Sequence changes in a nanobody against a bacterial DUF7884 domain-containing protein

The target is a DUF7884 domain-containing protein from candidate phyla of Bacteria, and the binder is a nanobody of 119 residues.

Target sequence: MIARLLPSPTAARAAAILREVFSGIQGPLSFRLWDGTGVPLSGDKPLCMVAIKSPEAFLHLIRNPSPYHFAEAYVQGKIDLEGDLFSVMPVANQLEEVRLPLLQKLRLVLSLWRR
Starting nanobody sequence: QVQLVESGGGLVQAGGTLKLSCAASGSIFYILQMAWYRQAPGKQRELVASINLNGRTEYADSVKGRFTISKDNAENTLYLRMNSLKPEDTAVYYCKAFVLQSRGLFEYWGQGTQVTVSS

A model of the two together, with the target as the first chain:
Amino acid sequence: MIARLLPSPTAARAAAILREVFSGIQGPLSFRLWDGTGVPLSGDKPLCMVAIKSPEAFLHLIRNPSPYHFAEAYVQGKIDLEGDLFSVMPVANQLEEVRLPLLQKLRLVLSLWRR
Amino acid sequence: QVQLVESGGGLVQAGGTLKLSCAASGSIFYILQMAWYRQAPGKQRELVASINLNGRTEYADSVKGRFTISKDNAENTLYLRMNSLKPEDTAVYYCKAFVLQSRGLFEYWGQGTQVTVSS
Repeated sequence: MIARLLPSPTAARAAAILREVFSGIQGPLSFRLWDGTGVPLSGDKPLCMVAIKSPEAFLHLIRNPSPYHFAEAYVQGKIDLEGDLFSVMPVANQLEEVRLPLLQKLRLVLSLWRR
Repeated sequence: QVQLVESGGGLVQAGGTLKLSCAASGSIFYILQMAWYRQAPGKQRELVASINLNGRTEYADSVKGRFTISKDNAENTLYLRMNSLKPEDTAVYYCKAFVLQSRGLFEYWGQGTQVTVSS
């Protein structure tokens, strides 16, 4: 519901949101957005690259972040996973623990999206 | 629950060929990645080869060109064809799967199958 009412973010805005969401989370992951923008979590070399192929895929993931919706996006080709997918588990566990505050943070960020 | 059962191990002479299988069963929505690992006595378990849902594969440098990973999605079965086997390939080979179930993402290991390569 909420994602249907939100404007599509630019890759720069999506990158800023990802950096904030993952500011306290470490793992051997990096994101690559639809314009090629990279968002590394930590370390020199990620074990897994999460390619988010469109603004719509990004909104789908952050609207209701869960292991199920993540896997569903991968199956549907909305994201691609390159490298060691097993490295996702520690990051997914950390995200599950902050899922409710994440939704509240995203609503605040989107409300401040200034028009 | 998900079970992984390996088979196809055994004793083979150097230069020989073996084909390992790993059958996955249980309540599975999707298998996102499967992999073969091996552990020789006194060594750490190491990645041999992996294959993702989209068919992308990766291999350890020590097995490139000799081993081939493949899968049968209809049967939820992972394979490892091992050609030109060397005594250094002697190890217990383990299957690993990263799966989506109703409650989320989980990883599972098989019990292992012994591969012994004699001179």

Residues are numbered sequentially along each chain as shown, not by an antibody scheme. The target site considered here is mostly helical, with a short strand segment at Asp80, Leu81 and Glu82. It mixes hydrophobic and aromatic side chains (Pro67, Tyr68, Ala71, Tyr74, Val75, Leu85, Phe86, Met89, Ala92) with acidic ones (Glu72, Asp80, Glu82, Glu96, Glu97). A binder therefore meets greasy ground edged with negative charge. Structures and binding changes alike are computed, the latter from how favorably a structure prediction model rates each variant's interface; nothing is measured. The starting nanobody has no reliably modelled placement on the target, so its individual contacts cannot be read with confidence. Each mutant is compared with the parent sequence, meaning the best design up to that point.

The first mutant carries F106I, in CDR3. Once this variant is considered, binding of the nanobody to the target is expected to stay level with the parent sequence. The substitution trades an aromatic ring for a smaller, branched aliphatic chain, so the position stays hydrophobic. Neither residue has a dependable modelled contact, and the result offers no sign that the ring is needed. The parent sequence is unchanged.

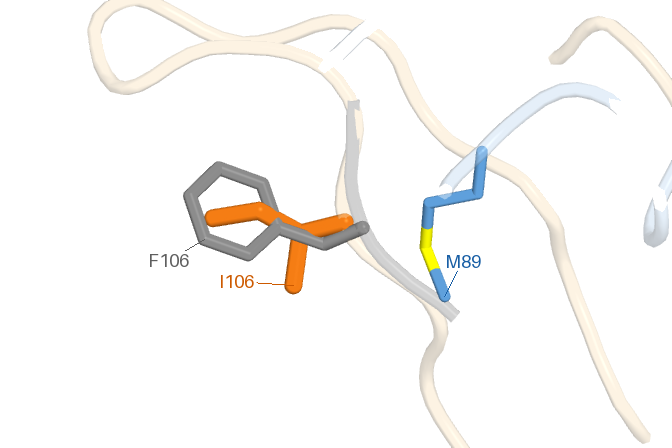
Close-up of F106I, with the old side chain in gray, the new one in orange and target residue Met89 in blue. Dashes in these pictures mark polar contacts in a single prediction; the text counts only contacts that most of the models share.

The next mutant carries L100F, also in CDR3. As far as binding the target goes, the substitution is predicted to be detrimental. Phenylalanine is still hydrophobic but larger and flatter than leucine. The placement is uncertain before and after, so no specific contact accounts for the drop; poor accommodation of the bulkier ring is one possible inference. Leu100 is kept.

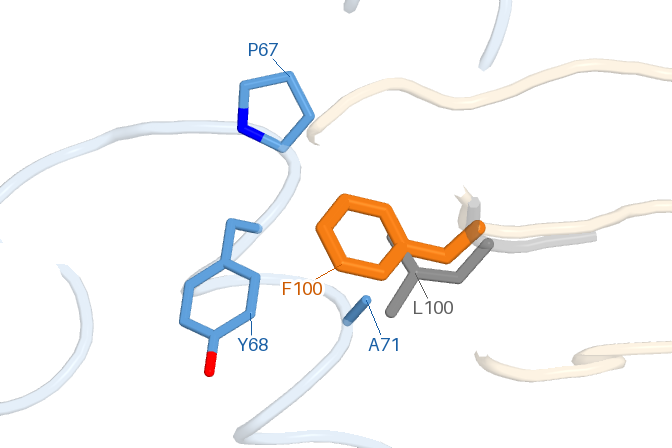
Close-up of L100F, with target residues Pro67, Tyr68 and Ala71.

F29S moves the test to CDR1. Modeling suggests that, upon this substitution, the nanobody retains its affinity for the target. A large aromatic side chain gives way to a small polar one, a considerable chemical change with little predicted consequence. With no trustworthy contact for either residue, the contacts cannot say why. Phe29 remains in the parent sequence.

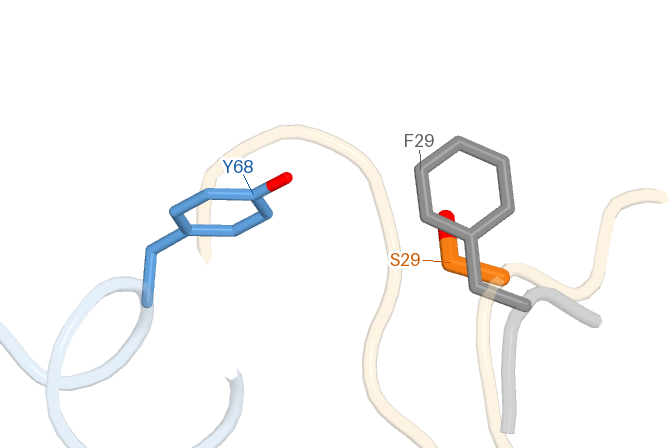
Close-up of F29S, with target residue Tyr68.

A97S returns to CDR3. With it installed, the nanobody is predicted to prove an equivalent binder. Serine is nearly as small as alanine and adds a hydroxyl group, so the change in bulk is minor, which may be why little happens. The model assigns no firm contact to either residue, and Ala97 stays.

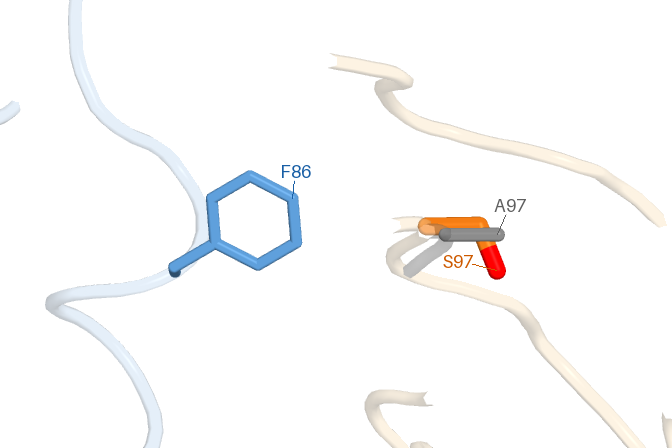
Close-up of A97S, with target residue Phe86.

Here L100E is examined, at the CDR3 position already tried as phenylalanine. Binding to the target is predicted to be diminished by it. The substitution replaces an aliphatic side chain with a negatively charged one. Since the site carries several acidic residues of its own, added negative charge is plausibly unwelcome, though neither version has a settled pose to confirm this. Leu100 is retained.

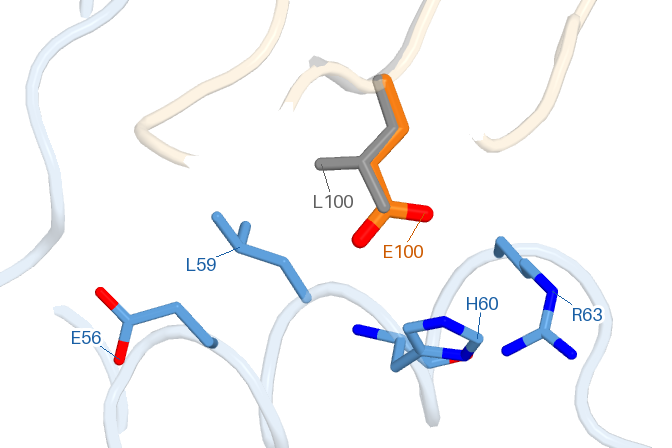
Close-up of L100E, with the old binder laid onto the new pose and target residues Glu56, Leu59, His60 and Arg63.

L32E makes the same exchange of leucine for glutamate, this time in CDR1. Once the variant is considered, binding of the nanobody to the target is expected to decrease relative to the parent sequence. Again a hydrophobic side chain is lost and a negative charge gained, a poor match in principle for a greasy, acid-edged surface. The modelled placement is unsure in both cases, so this remains an inference from chemistry. The parent sequence keeps Leu32.

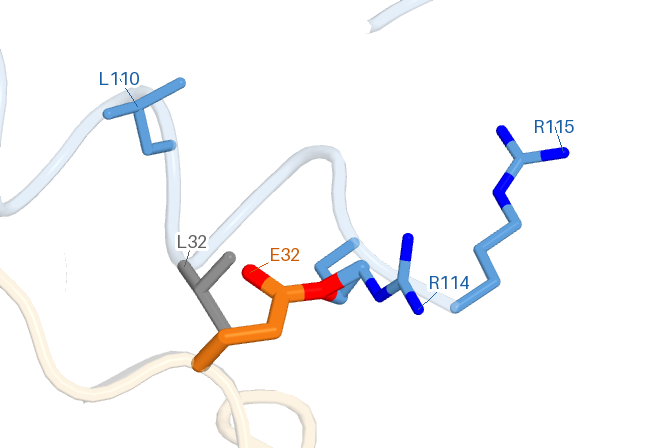
Close-up of L32E, with the old binder laid onto the new pose and target residues Leu110, Arg114 and Arg115.

The following mutant combines two CDR2 substitutions, N52Y and R56K. As far as binding the target goes, the pair is predicted to be detrimental. N52Y turns a compact polar side chain into a large aromatic one, while R56K keeps the positive charge but changes the group that carries it. No reliable contact is available for either position, before or after, and the two effects cannot be separated. Both original residues stay.

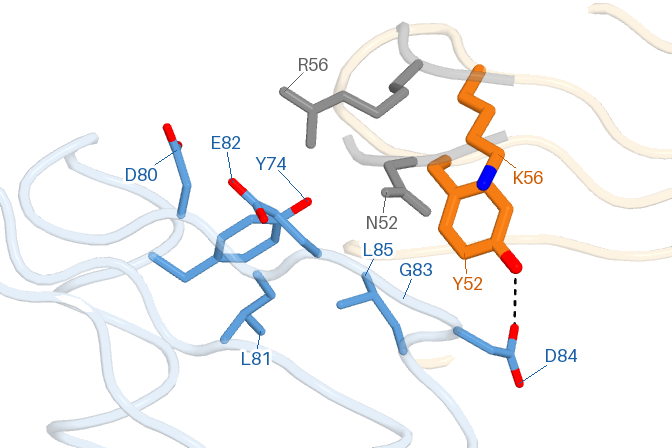
Close-up of N52Y and R56K, with target residues Tyr74, Asp80, Leu81, Glu82, Gly83, Asp84 and Leu85.

L100Y is a third substitution at position 100. Modeling suggests that, upon this change, the nanobody loses affinity for the target. Tyrosine brings an aromatic ring, as phenylalanine does, and adds a hydroxyl group. Phenylalanine, glutamate and tyrosine have now all been predicted to do worse than leucine here, which hints that a medium-sized aliphatic side chain suits the position. The pose is still too uncertain to show why.

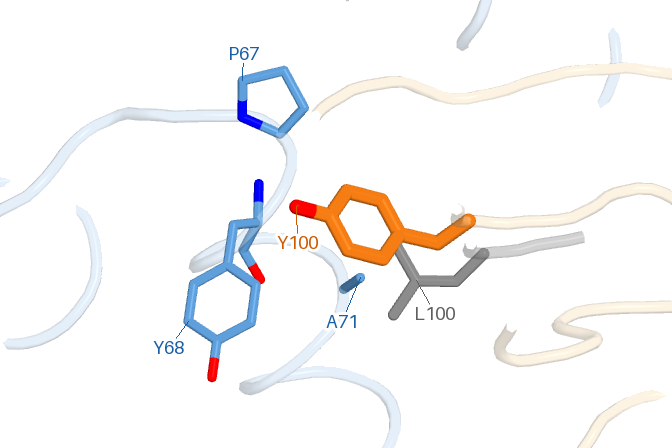
Close-up of L100Y, with target residues Pro67, Tyr68 and Ala71.

L105F enlarges another CDR3 leucine. With it installed, the nanobody is predicted to prove an equivalent binder. Unlike Leu105 in the parent sequence, Phe105 has readable contacts: it rests against Pro67, Phe70 and Ala92 of the target, and its backbone hydrogen-bonds to Asn93. These hydrophobic contacts suit an aromatic ring, yet they bring no predicted net gain. Leu105 is kept.

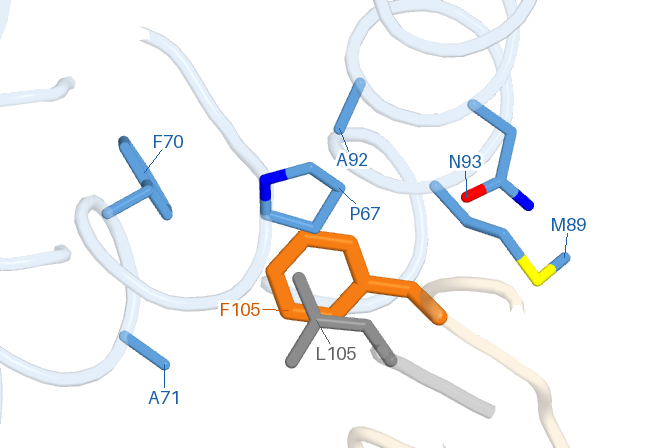
Close-up of L105F, with target residues Pro67, Phe70, Ala71, Met89, Ala92 and Asn93.

Here A97F and L105Q are examined together, both in CDR3. Binding to the target is predicted to be diminished by the pair. One substitution puts a large ring where alanine was, and the other makes a hydrophobic position polar. Neither position has a dependable contact before or after. Either change could be responsible, and no mutant tests them separately, so the parent sequence carries on with Ala97 and Leu105.

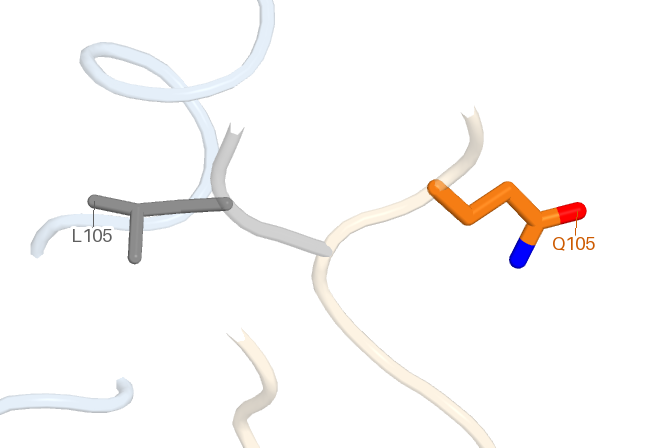
Close-up of L105Q, with the old binder laid onto the new pose and no target residue close enough to be drawn.

The next mutant also pairs two CDR3 substitutions, F98L and G104Y. Once the variant is considered, binding of the nanobody to the target is expected to increase relative to the parent sequence. Neither original residue has a firm contact, but both replacements do. Leu98 sits among Leu85, Phe86 and Met89 of the target, a hydrophobic match. Tyr104 lies against Asn93, Glu96 and Glu97 and hydrogen-bonds to Glu97, making use of both its ring and its polar group. The gain belongs to the pair, since neither change is tested alone. Both are carried forward in the new parent sequence.

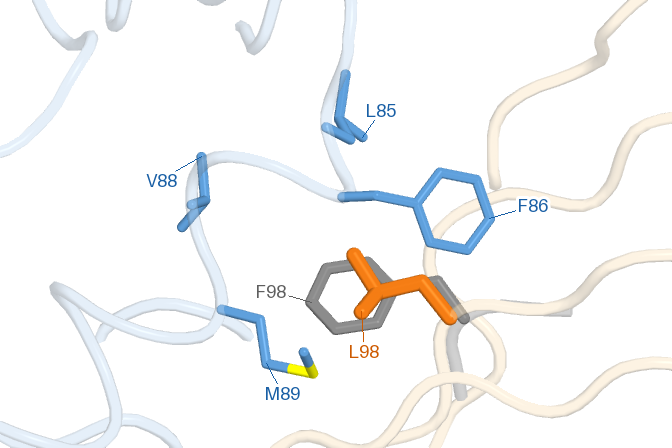
Close-up of F98L, with target residues Leu85, Phe86, Val88 and Met89.

F106Q revisits position 106 in this new parent sequence. As far as binding the target goes, the substitution is predicted to be neutral. Phe106 has only a marginal contact with Met89 of the target, and Gln106 has the same. A side chain with so little at stake can plausibly change from aromatic to polar at no cost, in keeping with the earlier isoleucine result. Phe106 stays.

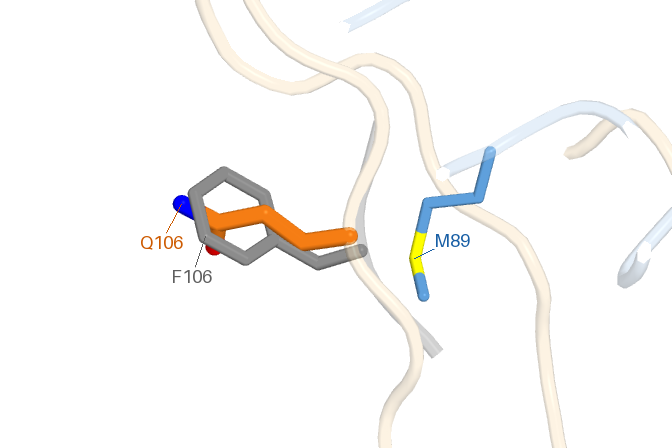
Close-up of F106Q, with target residue Met89.

L98V trims the newly introduced leucine. Modeling suggests that, upon this substitution, the nanobody loses much of its affinity for the target. Leu98 lies against Leu85, Phe86 and Met89; with valine in its place, the model no longer gives a dependable placement. Valine is hydrophobic too but shorter, so the likely inference is that the position needs leucine's reach as well as its greasiness. Leu98 is retained.

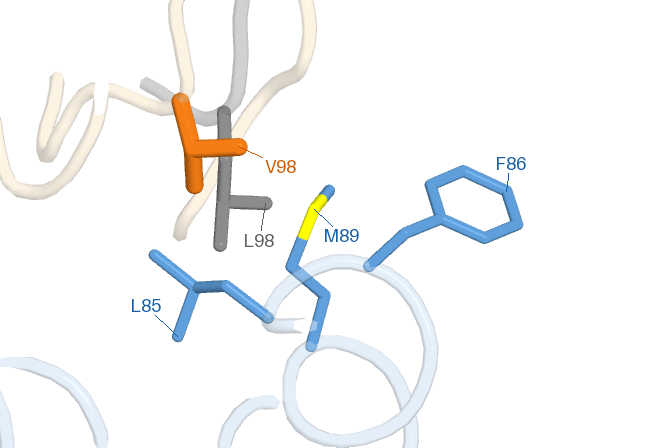
Close-up of L98V, with target residues Leu85, Phe86 and Met89.

L98Q tests the same residue with a polar side chain. With it installed, the nanobody is predicted to prove an inferior binder. The hydrophobic contacts of Leu98 with Leu85, Phe86 and Met89 again give way to an uncertain pose. Glutamine is longer than valine but carries a polar amide, which is a weak partner for three hydrophobic target residues. The parent sequence is unchanged.

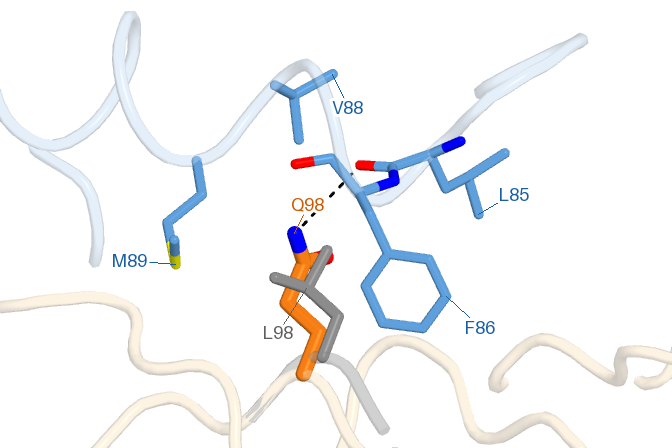
Close-up of L98Q, with target residues Leu85, Phe86, Val88 and Met89.

Here N52T is examined, in CDR2. Binding to the target is predicted to be enhanced by it. Asn52 hydrogen-bonds to Tyr74 of the target and lies against the same residue. Thr52 keeps the hydrogen bond while its packing shifts to Leu85, and the neighboring Asn54 of the nanobody gains a hydrogen bond to Tyr74. Threonine offers both a hydroxyl and a methyl group, which plausibly suits a spot with polar and hydrophobic neighbors. N52T joins the parent sequence.

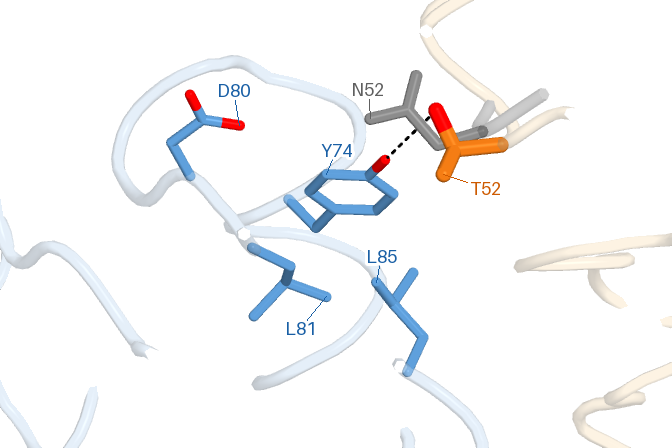
Close-up of N52T, with target residues Tyr74, Asp80, Leu81 and Leu85.

L53A shortens the next CDR2 residue. Once the variant is considered, binding of the nanobody to the target is expected to increase greatly relative to the parent sequence. Directly, the substitution looks like a loss: Leu53 packs against Tyr74 and Val75, whereas Ala53 only grazes them. Elsewhere, Tyr30 gains packing on Tyr68, Leu32 on Tyr74 and Leu100 on Ala71. In exchange, Gln33 gives up its hydrogen bond to the backbone of Leu85 and its packing on Phe86, and Thr52 its packing on Leu85. A smaller side chain may let the nanobody settle differently, with CDR1 and CDR3 better engaged. L53A is carried forward.

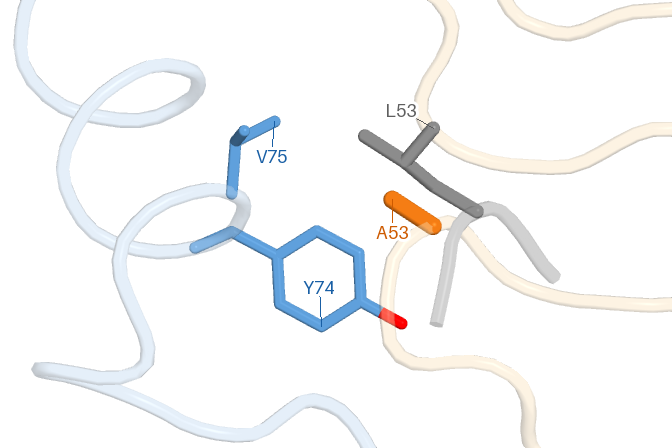
Close-up of L53A, with target residues Tyr74 and Val75.

The next mutant joins Y30R in CDR1 with L100F in CDR3. As far as binding the target goes, the pair is predicted to be strongly detrimental. Tyr30 packs on Tyr68, Ala71, Glu72 and Val75 and hydrogen-bonds to Glu72, while Leu100 packs on Pro67, Tyr68 and Ala71. Both sets of contacts lose their confident placement. Arginine could in principle pair with Glu72, but no such contact is reliably modelled. L100F alone was unfavorable in the starting sequence; the share due to Y30R is unknown. Tyr30 and Leu100 stay.

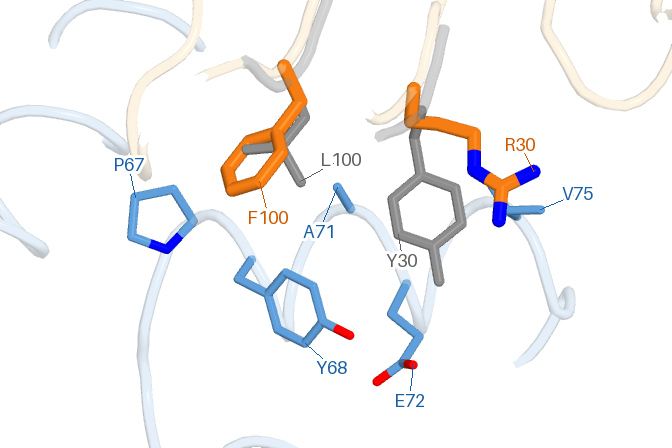
Close-up of Y30R and L100F, with target residues Pro67, Tyr68, Ala71, Glu72 and Val75.

E107F replaces an acidic CDR3 residue with an aromatic one. Modeling suggests that, upon this substitution, the nanobody loses affinity for the target. Glu107 and Phe107 both pack on Phe86 and Met89, so the listed contacts do not explain the decline. Extra hydrophobic surface beside hydrophobic target residues is evidently no guarantee of a predicted gain. Glu107 is kept.

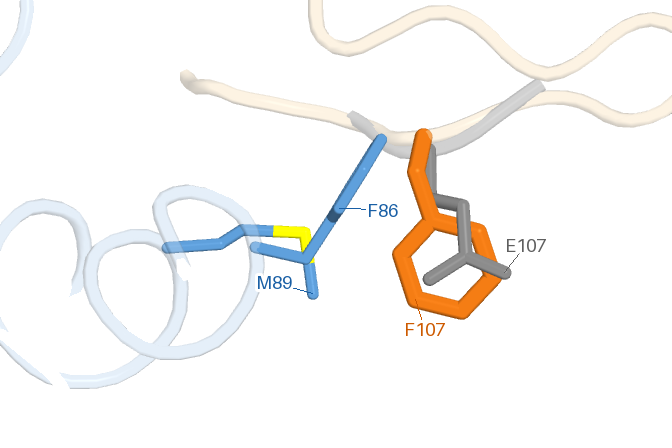
Close-up of E107F, with target residues Phe86 and Met89.

The best design overall is therefore the parent sequence that already holds F98L, G104Y, N52T and L53A. It is predicted to bind far better than the starting nanobody, through an interface modelled with moderate confidence.

Final nanobody sequence: QVQLVESGGGLVQAGGTLKLSCAASGSIFYILQMAWYRQAPGKQRELVASITANGRTEYADSVKGRFTISKDNAENTLYLRMNSLKPEDTAVYYCKALVLQSRYLFEYWGQGTQVTVSS

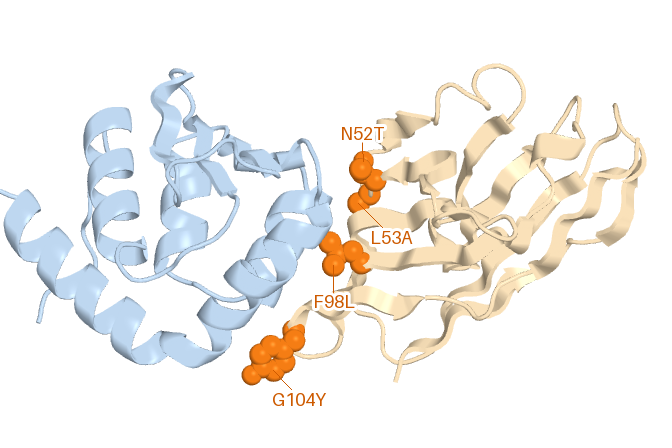
The whole final complex, with the target in pale blue, the nanobody in pale orange and the side chains that differ from the start shown as orange spheres.

Taken together, the predictions favor a binder that covers the hydrophobic helical surface with well-sized side chains and answers its charged edge with polar or basic ones. Position 98 favors leucine: valine and glutamine both fare worse, although leucine's advantage over the original phenylalanine is seen only alongside G104Y. Position 100 also favors leucine, against Pro67, Tyr68 and Ala71; phenylalanine, tyrosine and glutamate are all unfavorable there. Leu32, against Ala71 and Tyr74, should likewise stay hydrophobic rather than become acidic.

In CDR2, threonine at 52 is favored for its hydrogen bond to Tyr74, and a small residue at 53 is favored over leucine. Tyrosine at 30 and 104 combines ring packing with hydrogen bonds to Glu72 and Glu97, though neither position is tested in isolation. Arg56 and Arg103 form modelled salt bridges with Asp80 and Glu96, which makes positive charge a sensible choice there; Arg103 is never varied, and Arg56 only together with N52Y. Glu107 is better left in place than exchanged for phenylalanine. Position 106 tolerates isoleucine and glutamine, so it offers little leverage, and the mild changes F29S, A97S and L105F were neutral in the starting sequence. The main things to avoid are negative charge at 32 or 100, shortened or polar side chains at 98, and the assumption that a larger hydrophobic group always helps.